Side-chain preferences of a minibinder against a Thiotrichaceae helix-turn-helix protein

The binder covers a patch of short helices and connecting loops on a helix-turn-helix protein from Thiotrichaceae, where basic, polar and hydrophobic side chains lie close together. All structures and binding effects here are model predictions, and experiments might show otherwise.

Target sequence: MITLFGKMLRKLRIDKDVVLGEMAQSIGFSSAYLSSVENGKKKITDDLIYKVTEYFSLSNEKIEELKQAALDSPVSVKIDLSNSVDDERALVGAFARKIGDLSEDDKSDFWEILNR

Starting 65-residue binder: SERERRRRIIRALRREIRALDRQMAAIAERNPGDGPGDISKADYEADNALERQANELEKQIEALR

Computed backbone of the complex, before any changes:
């Protein structure tokens, strides 16, 4: 599934009338690698972010938008539960098992809670 | 309603885009490595063609919004 970071890169490519392979070669990667990053299969590195900003000559505003999209597109996250109480531990475990099955309404409810 | 009809068309187009993205993901799976030479010529050309198709569908979605 394409990530927020990947969606932003695709939009930038559409705006510049370039395609994945042309971009990837220009910034020193295979199109398969870039595709893997855009689909959340490989880590978004600082080197890649820098090369994207140079390739598209992004404004400072767009650079910050790209960095935010990258922060919102992790491959995985690690939550250290060693100091957590039992119900917190259980909740995180249940969330990790069920996150892929939540409806859009369920996820919207989680966002509402998290943004309090 | 016309709004409902447009939304139905957009959902169909997004399904097509997801199918194209799955094909590009399959190409990525069979071409490990990160360097520009770490993809076959055939798969490089397929990636470009698949993305051109997906980009055309994205443009159609934007026109309906």
């Amino acid at each position: 599934m394409i990530t927020l970071f990947g969606k932003m890169l695709r939009k930038l490519r559409i705006d510049k009338d370039v395609v994945l392979g042309e971009m990837a070669q220009s910034i020193g990667f295979s199109s398969a690698y870039l595709s893997s990053v855009e689909n959340g299969k490989k880590k978004i590195t600082d080197d890649l972010i820098y090369k994207v900003t140079e390739y598209f000559s992004l404004s400072n505003e767009k650079i910050e938008e790209l960095k935010q999209a990258a922060l919102d597109s992790p491959v995985s996250v690690k939550i250290d539960l060693s100091n957590s109480v039992d119900d917190e531990r259980a909740l995180v475990g249940a969330f990790a098992r069920k996150i892929g099955d939540l409806s859009e309404d369920d996820k919207s409810d989680f966002w509402e809670i998290l943004n309090r | 309603s016309e709004r409902e009809r447009r939304r139905r068309i957009i959902r169909a187009l997004r399904r097509e885009i997801r199918a194209l993205d799955r094909q590009m993901a399959a190409i990525a799976e069979r071409n490990p490595g990160d360097g520009p030479g770490d993809i076959s010529k055939a798969d490089y050309e397929a990636d470009n063609a698949l993305e051109r198709q997906a980009n055309e569908l994205e443009k159609q979605i934007e026109a309906l919004r």

The binder presents two helices and the loop between them. On helix 2, E51 forms salt bridges with target R10 and R13, hydrogen-bonds to the backbone of target L20, and packs against target V19 and L20. Residues are the binder's unless assigned to the target. Each trial is compared with the working design, the best so far.

Trial 1. For E51L+N55E, predicted affinity is sharply down. No reliable binding mode emerges. Leucine cannot reproduce the salt bridges or hydrogen bond of E51, while E55 puts a charge where asparagine rested on target I14. Either could contribute, and neither is kept.

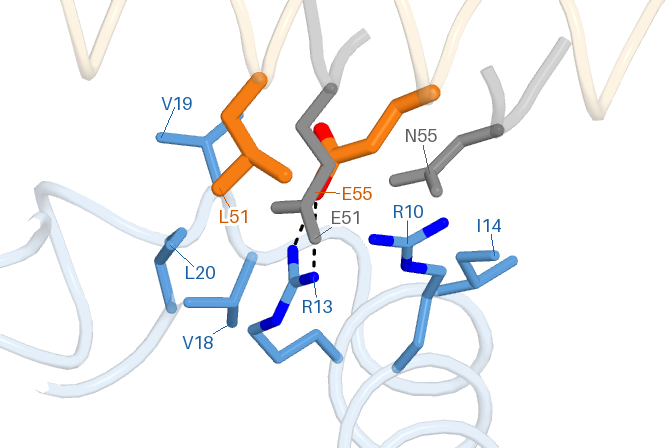
E51L+N55E is shown with target R10, R13, I14 and V18–L20, with old side chains gray, new ones orange and target residues blue, as in all close-ups. These views use one predicted model apiece and draw its polar contacts as dashes; a bond that most other predictions lack is treated as absent in the text.

Trial 2. Once P36Y+E51Y is made, the modelled interaction is severely undermined. The binder finds no dependable placement. Tyrosine removes the charge facing the target's arginines and replaces the loop proline that packs against target G28 and F29. The pair is discarded.

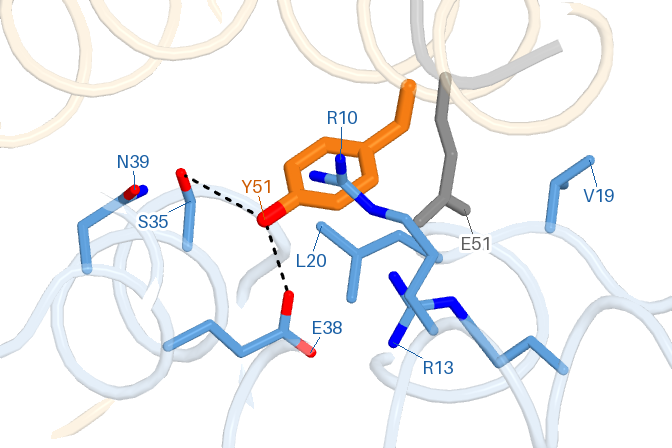
E51Y is shown with target R10, R13, V19, L20 and E38.

Trial 3. With R18D+E51K in place, predicted binding falls steeply. No convincing complex forms. R18, on helix 1, has no persistent target contact, so the likelier cause is lysine bringing positive charge toward target R10 and R13. The starting design stands.

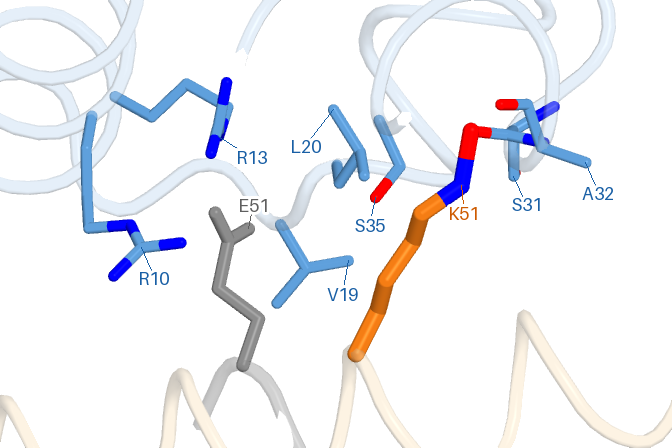
E51K is shown with target R10, R13, V19 and L20.

Trial 4. In the P36Y+N48D variant, the computed interaction is weakened. The binder docks differently, with Y36 against target V77 instead of G28 and F29. On helix 2, D48 loses the asparagine's packing on target V19 and its hydrogen bond to the backbone of target G21. Both mutations are dropped.

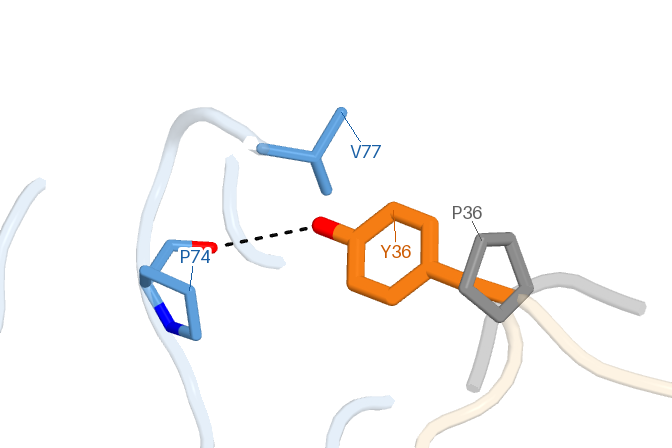
P36Y is shown with target P74 and V77, the old binder laid onto the new pose.

Trial 5. G35V+E51F sends predicted affinity far down. The binder's placement becomes uncertain. Phenylalanine offers the arginines no countercharge, and valine may restrict the loop where G35 hydrogen-bonds, backbone to backbone, with target S30. Neither is retained.

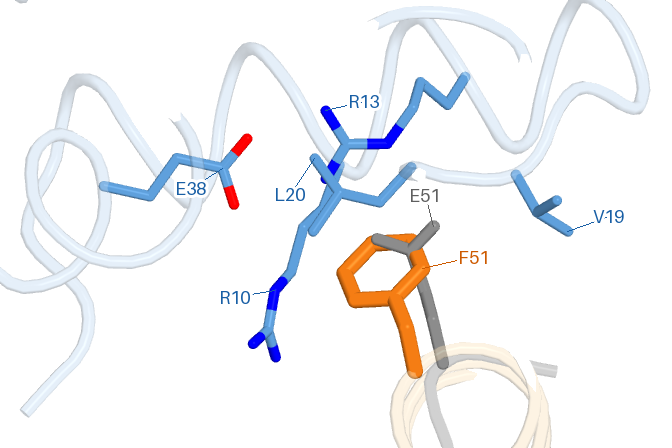
E51F is shown with target R10, R13, V19, L20 and E38.

Trial 6. Once D21E+I27D+A54H+E58K is made, the modelled interaction is badly undermined. No credible complex remains. On helix 1, D21 had paired with target R10, and I27 had grazed target A32. On helix 2, A54 had no lasting contact, and E58 lay against target I14. Responsibility cannot be apportioned, and the set is rejected.

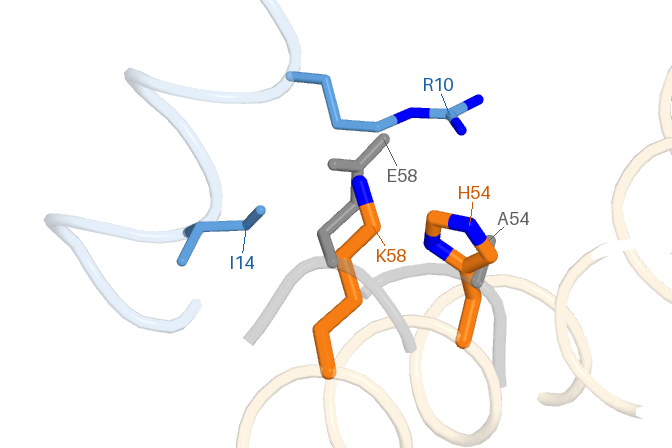
E58K and A54H are shown with target R10 and I14.

Trial 7. With A19E+D34E in place, predicted binding stays about level. Position 19 remains away from the interface. In the loop, E34 keeps the backbone hydrogen bond to target S30 and the packing on target Y33, suggesting that either acid serves. The working design is unchanged.

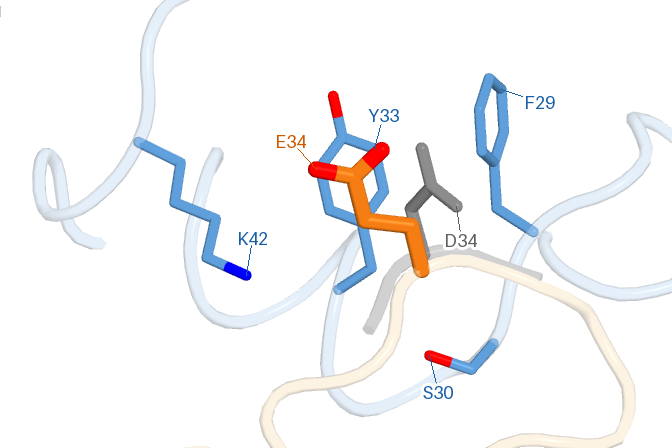
D34E is shown with target F29, S30, Y33 and K42.

Trial 8. In the M24L+K59R variant, the computed interaction is essentially preserved. L24, on helix 1, brushes target R10 and S35 as methionine did, and now L20 too. R59, like lysine, only skims target I14. These conservative, peripheral changes are not adopted.

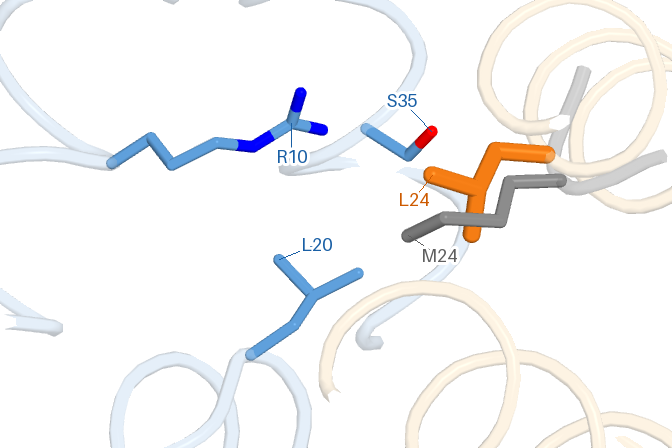
M24L is shown with target R10, L20 and S35.

Trial 9. For D34V+D47H, predicted affinity is up. Valine keeps the backbone bond to target S30 and packs on target F29 as well as Y33, plausibly because a nonpolar side chain suits these aromatic residues. On helix 2, position 47 shifts its hydrogen bond and packing from target S31 to S35. Although E51 loses its salt bridge to target R10, this becomes the working design.

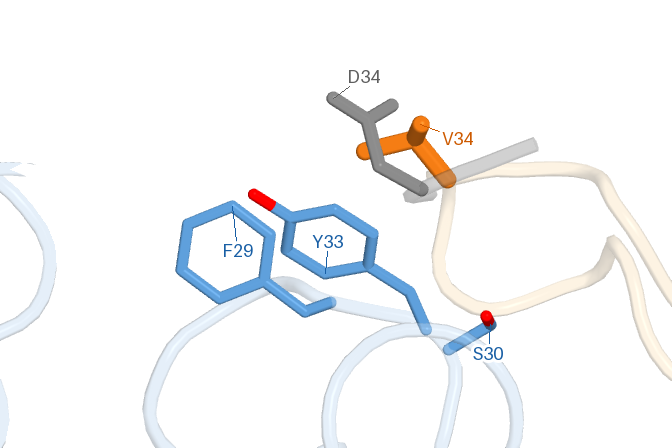
D34V is shown with target F29, S30 and Y33.

Trial 10. Once A28S+Y44A is made, the modelled interaction is greatly undermined. S28, on helix 1, still touches target A32 and gains a hydrogen bond to target S35. On helix 2, however, Y44 had covered target G21, Q25 and S31 and hydrogen-bonded to Q25, whereas alanine scarcely reaches S31. Losing the ring probably dominates, and the pair is discarded.

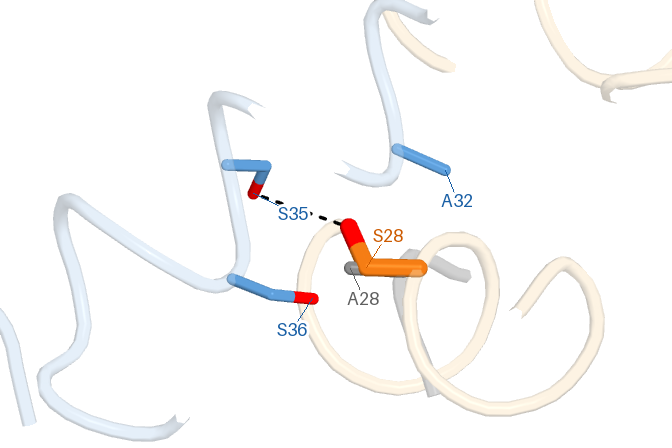
A28S is shown with target A32, S35 and S36.

Trial 11. With V34E+K41E+H47M+E51D in place, predicted binding rises. Methionine gives up histidine's hydrogen bond but packs across target L20, S31, A32 and S35, a surface that may suit its flexible, nonpolar chain. D51 loses contact with target V19 yet still engages target R13 and L20. E34 loses target F29, and position 41 stays clear of the target. All four are carried forward, with their individual effects unresolved.

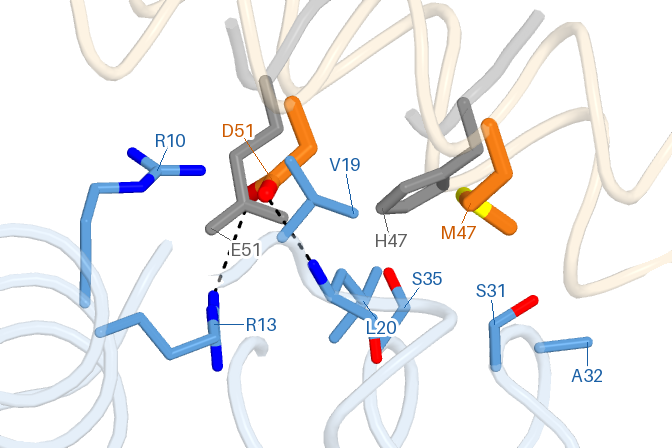
E51D and H47M are shown with target R10, R13, V19, L20, S31, A32 and S35.

Trial 12. In the E34V+N55Q variant, the computed interaction is strengthened. Valine recovers the packing on target F29. The longer Q55 stays against target I14 and adds a hydrogen bond to the backbone of target V18. D51 also gains a salt bridge to target R10, against which A54 now packs. Both mutations enter the working design.

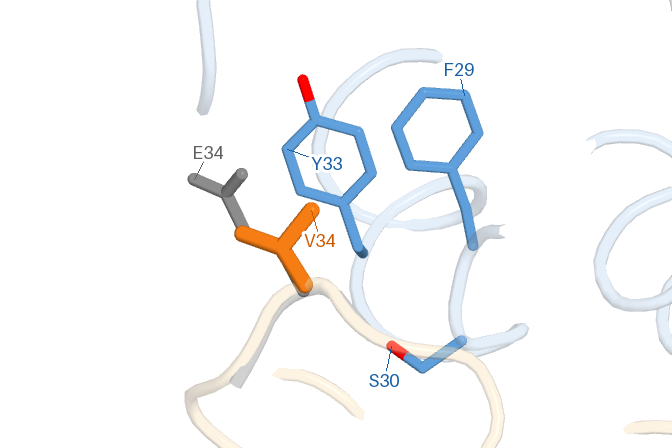
E34V is shown with target F29, S30 and Y33.

Trial 13. E16Q+M47H+D51E+Q55N brings predicted affinity sharply down. Position 16 touches nothing, and the other mutations restore earlier residues. H47 regains its hydrogen bond to target S35 but loses target S31 and A32, E51 misses target R10, and N55 no longer bonds to target V18. This supports M47, D51 and Q55 as a group, and they stay.

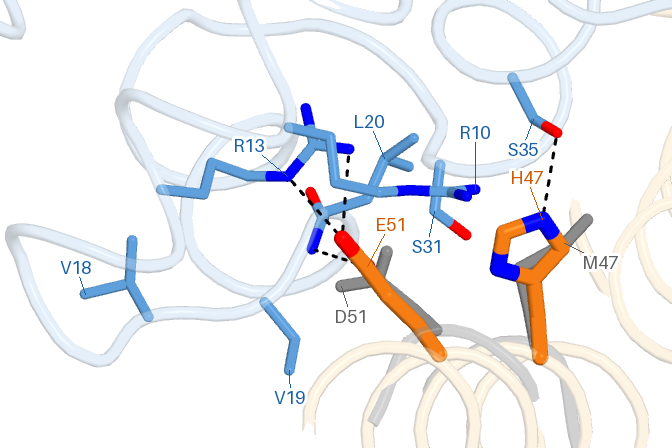
D51E and M47H are shown with target R10, R13, L20, S31 and S35.

Trial 14. Once D51L+R52S is made, the modelled interaction is severely undermined. No trustworthy binding mode survives. Leucine again removes the acid facing the target's arginines, and serine is probably too short to replace R52 against target V19. Neither is kept.

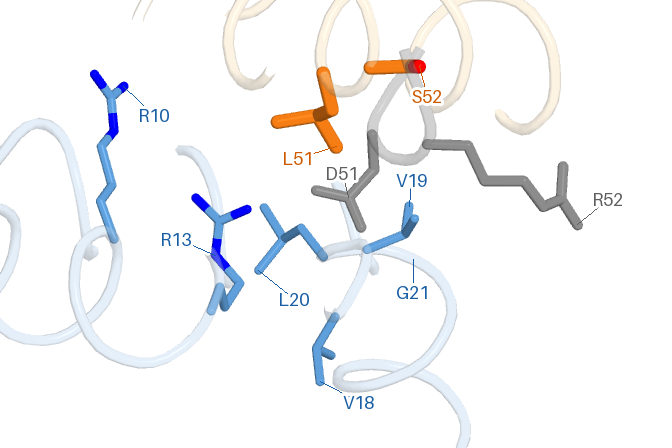
D51L and R52S are shown with target R10, R13, V19 and L20.

Trial 15. With A54W+K59Y in place, predicted binding falls. Tryptophan reaches target I2 as well as R10, but Y59 leaves target I14. The hydrogen bonds from D51 and Q55 to the target backbone disappear, suggesting that the added bulk displaces helix 2. The pair is rejected.

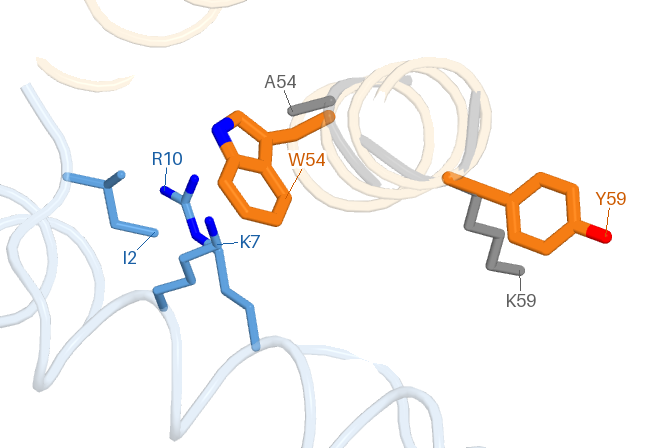
A54W and K59Y are shown with target I2, K7 and R10, the old binder laid onto the new pose.

Trial 16. In the D38L+I39Y variant, the computed interaction is greatly weakened. In the loop, L38 loses aspartate's faint touch on target S30, while Y39 packs on target A32 as isoleucine did. These small contact changes do not explain so large a loss. The working design stands.

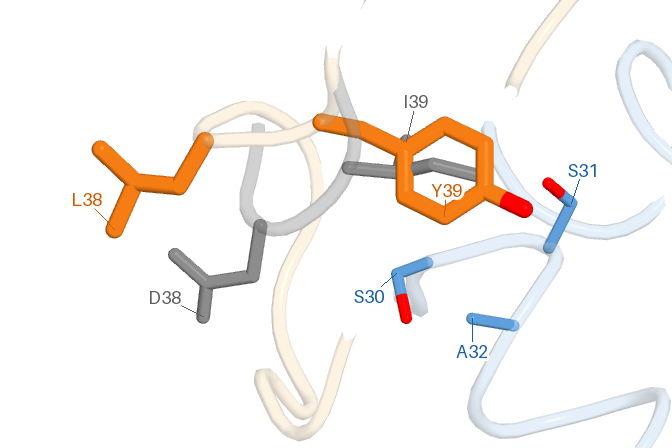
I39Y and D38L are shown with target S30, S31 and A32.

The best design comes from trial 12 and carries D34V+K41E+D47M+E51D+N55Q relative to the start. Its interface is confidently modelled, and its predicted binding is far stronger.

Final binder: SERERRRRIIRALRREIRALDRQMAAIAERNPGVGPGDISEADYEAMNALDRQAQELEKQIEALR

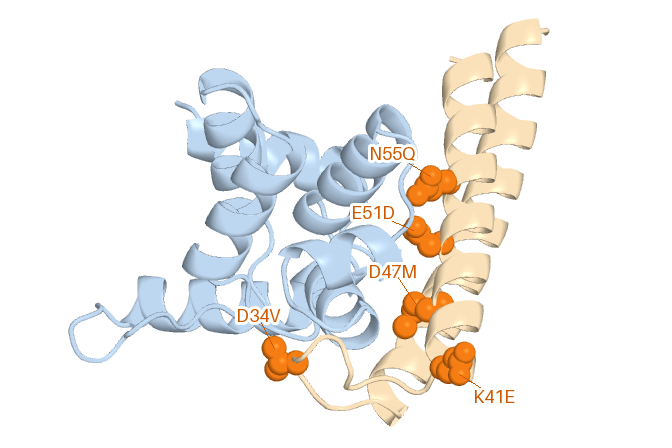
The final complex is shown with the target pale blue, the binder pale orange and side chains that differ from the start as orange spheres.

The predictions favor an acid at binder position 51, facing target R10 and R13, with aspartate in the best combination and D21 also pairing with target R10. Around this center they favor methionine at 47 across target L20 and S31–S35, glutamine at 55 reaching the target V18 backbone, and retention of Y44, N48 and R52 along target V19–G21. In the loop, they favor valine at 34 against target F29 and Y33, with G35 and P36 retained and the backbone bonded to target S30.

They disfavor uncharged or basic residues at 51, every tested variant of which lacks a reliable complex. Truncating Y44, adding aromatic bulk at 54 and 59, and altering loop positions 35, 36, 38 and 39 also accompany predicted losses. Since every trial combines mutations, these preferences remain inferences from groups of changes.